User: What is the target, and where does the binder sit on it?

Model: The target is thioredoxin reductase, or possibly one domain of it. An antibody Fv covers a site made up of the target's N-terminal stretch, a helix end and a strand region. All structures and binding effects here are computed predictions, not measurements.

User: Here are the sequences, numbered sequentially along each chain, without an antibody numbering scheme.

Target: MSKFGELIDVNIPVLLDFFAEESEPSKAMHDVLHDVAAALGDKAKVIKIDVEKNQELTEALRVKGLPTLIVYKDGEMKWRHTGTQDANTLISIIEEYL

Starting binder: VH: EVQLVESGGGLIQPGGSLRLSCAASGLTFSDYAMSWVRQAPGKGLEWVSVLSVKGSTKYAGSVKGRFTISRDNSKNTLYLQMNSLRAEDTAVYYCARLTLMQTYDVWGQGTTVTVSS VL: DIQMTQSPSSLSASVGDRVTITCRASQSVRDFLNWYQQKPGKAPKLLIYAADDLESGVPSRFSGSGSGTDFTLTISSLQPEDFATYYCQQTKSGYPWTFGPGTKVDIK

Predicted starting complex, target first:
């Protein structure tokens, strides 16, 4: 919890992608996130979170469907979405917080 | 069982100071952001302040510059230092645990601050 | 600051009634909206988070809906323990987080 708290409490946007190997929609996000990371570079962080390896965090964030996408900045949740999302939309959202 | 217990309220004259305490138990206290929320008599809830896990603070405009939120993790205690008190600061003061979902899921029962000449 | 309003300010209802309370924000808060229940002399209790998600341990007769600026809390069949004051709260990024003024639900 405190390590995660420090991860999201930074002055650049942090995009989290909650995924599982058994979820085809969540695996489809791999290429989308690659494009987002390429477009934004060091201006944002993109972090994939395997729900099987992070069960306590997944519960704390009430992740019920996959993928779940969350944007944080300065420790505050800026945006949240359950389901897939395209790269252009994610980039546009994150750019509001640069 | 997570419990929060506030203390330090009382009657004070305008311009005076009080320090509120919130003793926490049943949790890993240092893992959670914490807030103060107040409720004036017969009125609704008003957010006062938040202290993040990393130690950053935010305040309502009505208290900024007069109130200071802090914590001592070794004592599992949250504090609110209130200076230059005004009649409009009269309220029940609650401490509350902030979740990653930006909710207050655990509250204390409150401590009453009355500012009156 | 984002101002929150609630309607009605109070209502009287009978056990078994369907009760609807509305909350309006002065600007979009997306789904960053919580609902709390408060009984006299007690601290608030979280009911709904993210506009429509039910907190663990809260009875299924409570539901939330809405997004953006207009939100609704519904109690499908009012029970004796539901007589209380209900507050919405926005938690959109950027403090302060503000509460609605409350809706008091009384016994008819």
């Amino acid at each position: 919890m405190s390590k995660f708290g420090e991860l999201i409490d930074v002055n650049i946007p942090v995009l989290l992608d909650f995924f599982a190997e058994e979820s085809e929609p969540s695996k489809a996000m791999h290429d989308v996130l690659h494009d987002v990371a390429a477009a934004l570079g060091d201006k944002a962080k993109v972090i994939k979170i395997d729900v099987e390896k992070n069960q306590e965090l997944t519960e704390a964030l009430r992740v019920k469907g996959l993928p779940t996408l969350i944007v944080y900045k300065d420790g505050e949740m800026k945006w949240r979405h359950t389901g897939t999302q395209d790269a252009n939309t994610l980039i546009s959202i994150i750019e509001e917080y640069l | 069982e997570v419990q929060l217990v506030e203390s330090g309220g009382g009657l004070i004259q305008p311009g005076g100071s009080l320090r509120l305490s919130c003793a926490a138990s049943g949790l890993t206290f240092s893992d959670y952001a914490m807030s103060w929320v107040r409720q004036a008599p017969g009125k609704g809830l008003e957010w006062v302040s938040v202290l993040s896990v990393k130690g950053s603070t935010k305040y309502a405009g009505s208290v900024k510059g007069r109130f200071t939120i802090s914590r001592d993790n070794s004592k599992n205690t949250l504090y609110l230092q209130m200076n230059s008190l005004r009649a409009e600061d009269t309220a029940v003061y609650y401490c509350a645990r902030l979740t990653l979902m930006q909710t207050y899921d655990v509250w204390g029962q409150g401590t009453t601050v009355t500012v009156s000449s | 600051d984002i101002q929150m309003t609630q309607s009605p300010s109070s209502l009287s209802a009978s056990v078994g009634d369907r009760v609807t309370i509305t909350c309006r924000a002065s600007q979009s808060v997306r789904d960053f909206l919580n609902w709390y229940q408060q009984k006299p002399g007690k601290a608030p209790k979280l009911l709904i988070y993210a506009a429509d998600d039910l907190e663990s341990g809260v009875p299924s007769r409570f539901s939330g809906s809405g997004s953006g600026t207009d939100f609704t809390l519904t109690i499908s069949s009012l029970q004796p323990e539901d007589f209380a004051t209900y507050y919405c709260q926005q938690t959109k990024s950027g403090y302060p987080w503000t509460f609605g003024p409350g809706t008091k639900v009384d016994i008819k």

Each round is compared with the parent, the best design so far. Would VH L100D with VL Y49M be preferred over the parent?

Model: No, the parent is predicted to bind better. VH L100, in CDR-H3, rests against target M1, F4 and L61, and its backbone hydrogen-bonds to Y72. Aspartate keeps only F4 and L61, placing a charge against hydrophobic side chains, which is probably costly. At framework position VL 49, methionine meets target R62 as tyrosine does. New polar contacts from VL to target R62 and R80 do not rescue the pair.

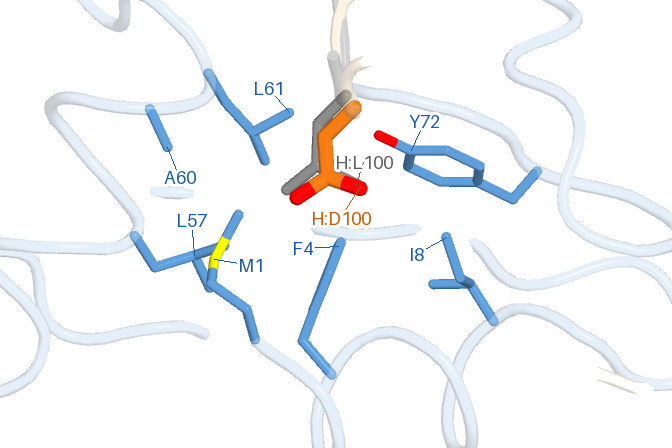
VH L100D near target M1, F4, L61 and Y72, with the old side chain gray, the new one orange and target residues blue. In every panel, a dashed line is a polar contact in that particular model; a bond that most other predictions lack is treated as absent in the text.

User: Is VH S52Q with VL F32L going to bind worse?

Model: Yes, it is predicted to be worse. VL F32, in CDR-L1, lies against target M77, K78 and W79, and leucine loses W79. In CDR-H2, glutamine only grazes target D9, D74 and E76, where serine grazes D9. VH contacts with target M1 and the D9 backbone also disappear. Losing aromatic packing is a plausible cause, though neither replacement is isolated.

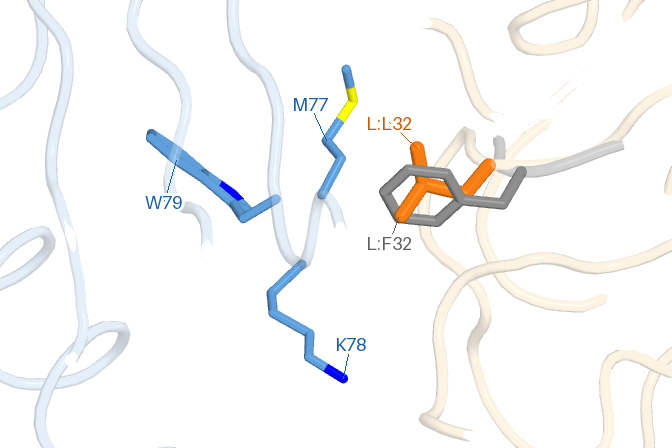
VL F32L beside target M77, K78 and W79.

User: Rate VL F32Y alone: helps, hurts or neutral?

Model: It hurts badly in the prediction. The parent's packing on target M77, K78 and W79 gives way to a complex that cannot be placed reliably. Tyrosine adds only a hydroxyl, so the spot may lack room or a partner for it.

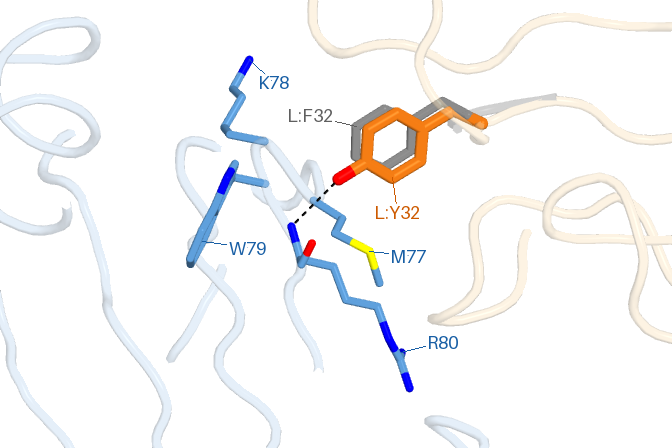
VL F32Y with target M77, K78, W79 and R80.

User: What would you expect from VL F32I?

Model: Expect much weaker binding. Again no dependable binding geometry emerges. Isoleucine is hydrophobic but branched and shorter, suggesting that target M77 to W79 needs phenylalanine's flat shape as well as its nonpolar character.

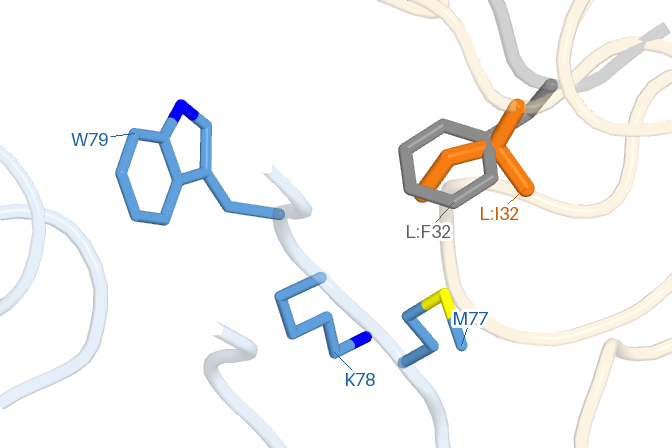
VL F32I next to target M77, K78 and W79.

User: Are VH L100N and VL F32V tolerated together without loss of affinity?

Model: No, predicted affinity falls sharply. The binder's placement becomes uncertain, so new contacts cannot be read. Asparagine brings a polar group toward target F4 and L61, while valine offers W79 much less surface. Either could be responsible.

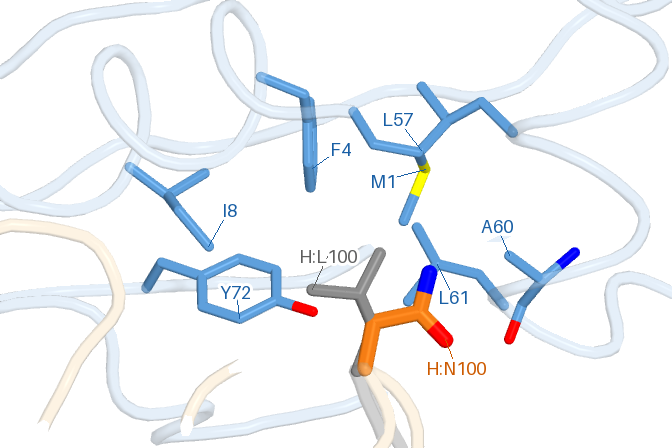
VH L100N, overlaid on the parent's pose, near target M1, F4, L61 and Y72.

User: How should VH M101L with VL F32Y rank against the parent?

Model: Far below it in predicted binding. The parent's VH M101, in CDR-H3, touches target L61, R62 and R80, but the variant has no trustworthy pose. VL F32Y does that by itself, so this round says little about the leucine.

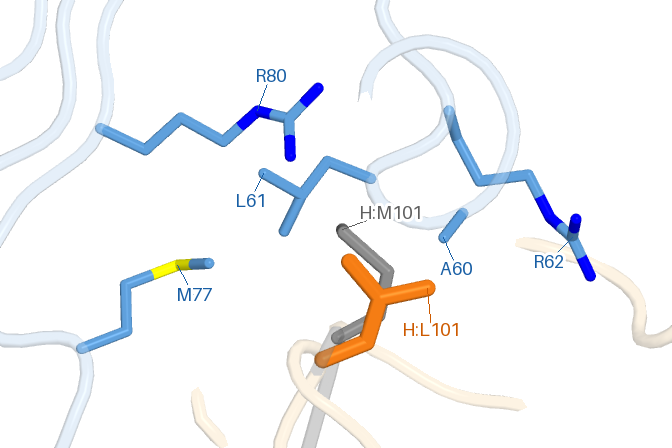
VH M101L near target L61, R62 and R80.

User: Would VH L100K be preferred over the parent?

Model: No, the parent is predicted to bind far better. Leucine's fit against target M1, F4 and L61 is replaced by no convincing arrangement. Together with the aspartate and asparagine variants, this suggests that the patch disfavors polar side chains, whatever their charge.

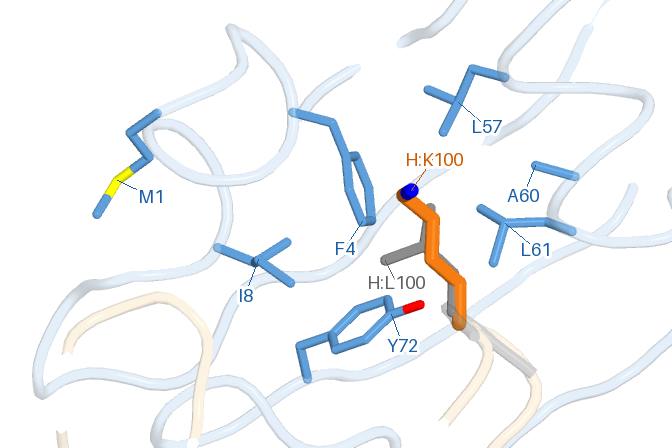
VH L100K among target M1, F4, L61 and Y72.

User: Is VL R30K with VL F32M going to bind worse?

Model: Yes, much worse by prediction. Both original CDR-L1 residues lean on target W79, and the variant finds no reliable position. Lysine keeps the charge and methionine stays hydrophobic, but both give up flat groups suited to lying against tryptophan. Their separate effects are unknown.

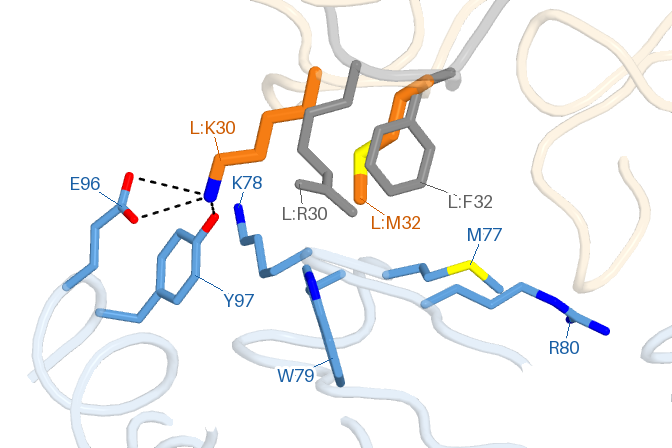
VL F32M and VL R30K with target M77 to R80, E96 and Y97.

User: Rate VL S93F: helps, hurts or neutral?

Model: It is predicted to help, and the variant becomes the parent. In CDR-L3, serine touches and hydrogen-bonds to target K78, whereas phenylalanine only brushes E76 and K78. Elsewhere, VL R30 bonds to the target R80 backbone and VL W97 settles against E76, while VH L100 loses its bond to Y72. The ring's own contacts do not explain the gain, which may come from the loops shifting.

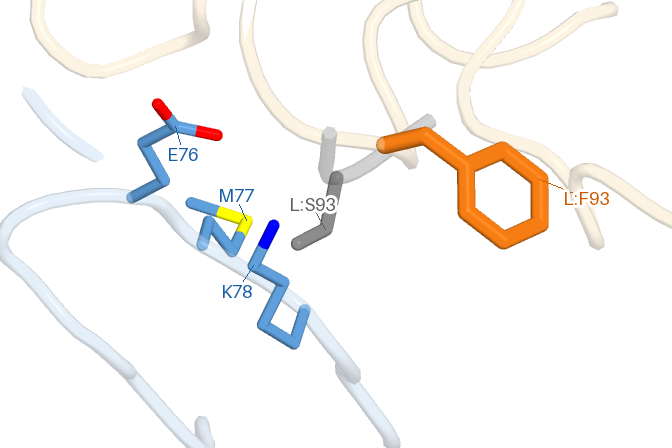
VL S93F near target E76, M77 and K78.

User: What would you expect from VH S52H with VL G94S?

Model: Expect stronger binding, probably, so both are carried forward. VH S52 hardly reaches target D9, but histidine fits against G75 and E76 and hydrogen-bonds to E76. VL G94 only skims target E76 and K78, while serine hydrogen-bonds to both. Neighboring CDR-H2 residues gain contacts with target G5 and D9, although VL Y95 leaves E76. Hydrogen-bond donors suit this acidic patch, but the credit belongs to the pair.

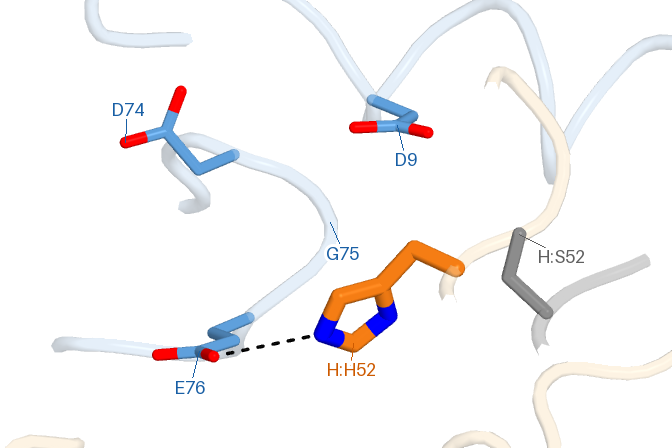
VH S52H with target D9, D74, G75 and E76.

User: Is VL Y95G tolerated without loss of affinity?

Model: Yes, and predicted affinity even improves, making this the parent. Neither tyrosine nor glycine at this CDR-L3 position now holds a lasting target contact. VH H52 and the VH V53 backbone gain contacts with target D9, while VH L100's intermittent bond to Y72 drops out. The benefit looks indirect, perhaps because removing the ring lets nearby loops settle.

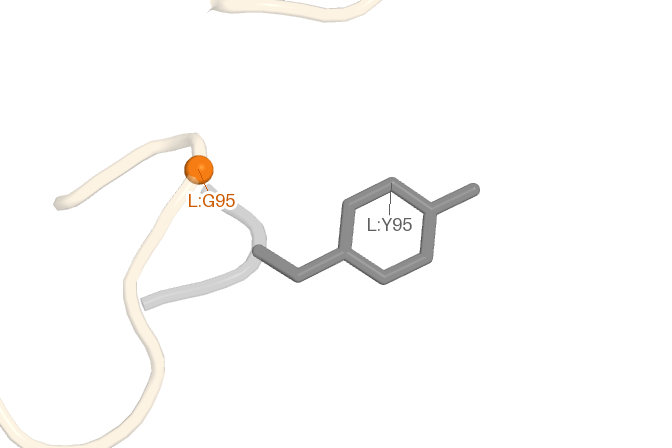
VL Y95G, with no target residue close enough to draw.

User: How should VH T103F rank?

Model: About level with the parent in predicted binding, so it is not kept. This CDR-H3 threonine makes no consistent target contact. Phenylalanine reaches target R62, and VH D31 picks up M1 and S2. Rings can pack well against arginine, yet added contact brings no clear benefit here.

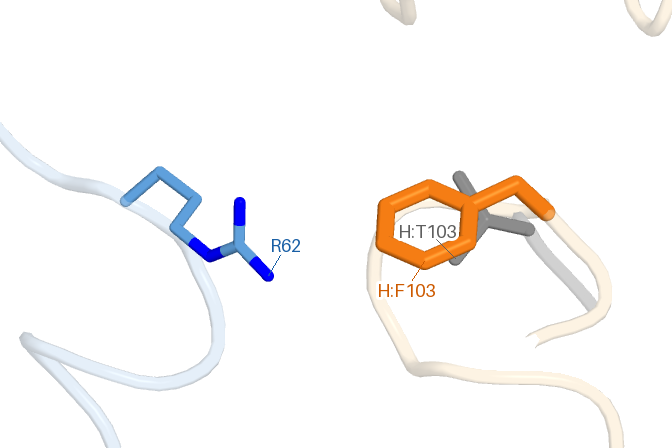
VH T103F beside target R62.

User: Would VH Q102N with VL R30S be preferred over the parent?

Model: Yes, it is predicted to bind better, and both are kept. In CDR-H3, the shorter asparagine preserves glutamine's packing and backbone hydrogen bond with target M77. VL serine gives up arginine's bond to the target R80 backbone. VH H52 gains a bond to the target D74 backbone and VH L100 regains Y72, while VH S56 leaves D74 and VL D53 loses a salt bridge with K64. The shorter side chains may let the binder seat better, but neither is tested alone.

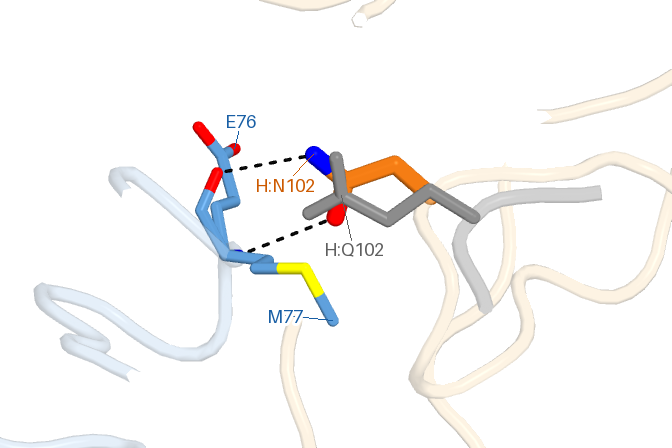
VH Q102N next to target E76 and M77.

User: Is VH S56N going to bind worse?

Model: No, it is predicted to bind about equally, and the parent stays. This CDR-H2 serine hydrogen-bonds to target D9, while asparagine only brushes D9 and D74. That bond seems dispensable, perhaps because other residues also hold D9.

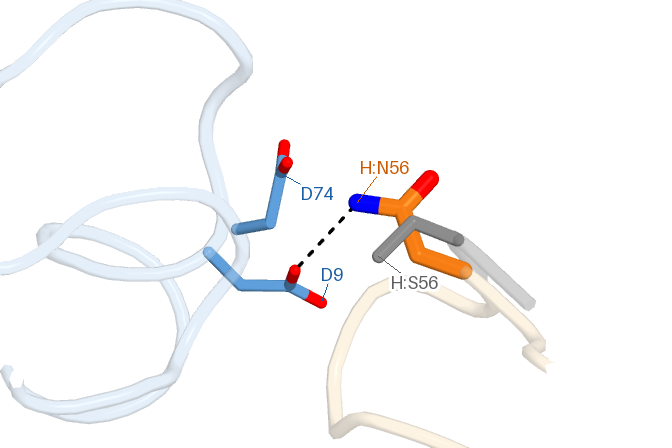
VH S56N near target D9 and D74.

User: Rate VH K58N with VH M101F: helps, hurts or neutral?

Model: The pair is predicted to hurt and is dropped. VH K58, in CDR-H2, forms a salt bridge with target E76, despite lying near the like-charged K78. Asparagine makes no stable contact. At VH 101, phenylalanine keeps methionine's contacts with target L61 and R62 and adds M77 and R80. The lost bridge may outweigh that packing, or the ring may fit awkwardly.

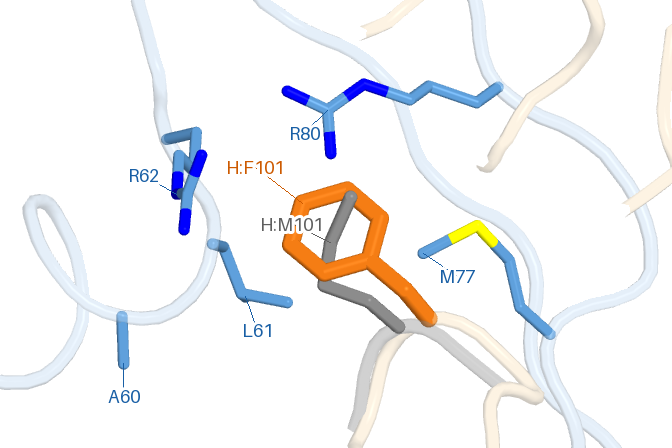
VH M101F with target L61, R62, M77 and R80.

User: Which design is best overall?

Model: The one combining VH S52H and Q102N with VL R30S, S93F, G94S and Y95G. It is predicted to bind far better than the start, with a confidently modelled interface.

Final binder: VH: EVQLVESGGGLIQPGGSLRLSCAASGLTFSDYAMSWVRQAPGKGLEWVSVLHVKGSTKYAGSVKGRFTISRDNSKNTLYLQMNSLRAEDTAVYYCARLTLMNTYDVWGQGTTVTVSS VL: DIQMTQSPSSLSASVGDRVTITCRASQSVSDFLNWYQQKPGKAPKLLIYAADDLESGVPSRFSGSGSGTDFTLTISSLQPEDFATYYCQQTKFSGPWTFGPGTKVDIK

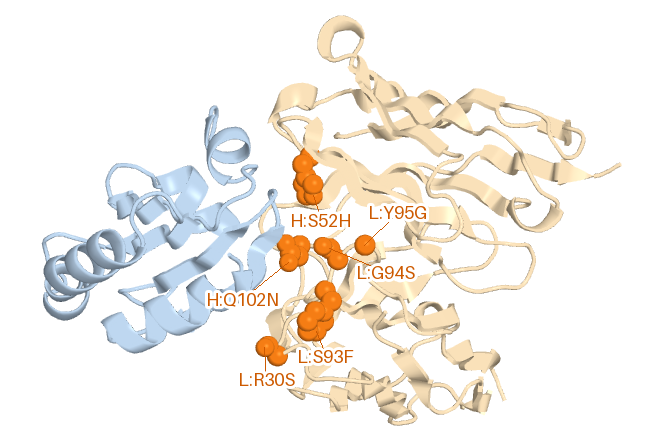
The final complex, target pale blue and binder pale orange, with side chains that differ from the start as orange spheres.

User: What does this target want from a binder?

Model: The predictions favor two hydrophobic anchors: leucine at VH 100 against target F4 and L61, and phenylalanine at VL 32 against M77 to W79. Around target E76 they favor polar partners, namely histidine at VH 52, serine at VL 94 and probably lysine at VH 58. CDR-H2 also holds target D9, a short amide at VH 102 bonds to the M77 backbone, and VH M101, VL Y49 and VL E55 surround R62. Phenylalanine at VL 93 and glycine at VL 95 seem to help indirectly.

The predictions argue against polar or charged residues at VH 100, against replacing VL F32 even with tyrosine, and against assuming that more contact means a better design.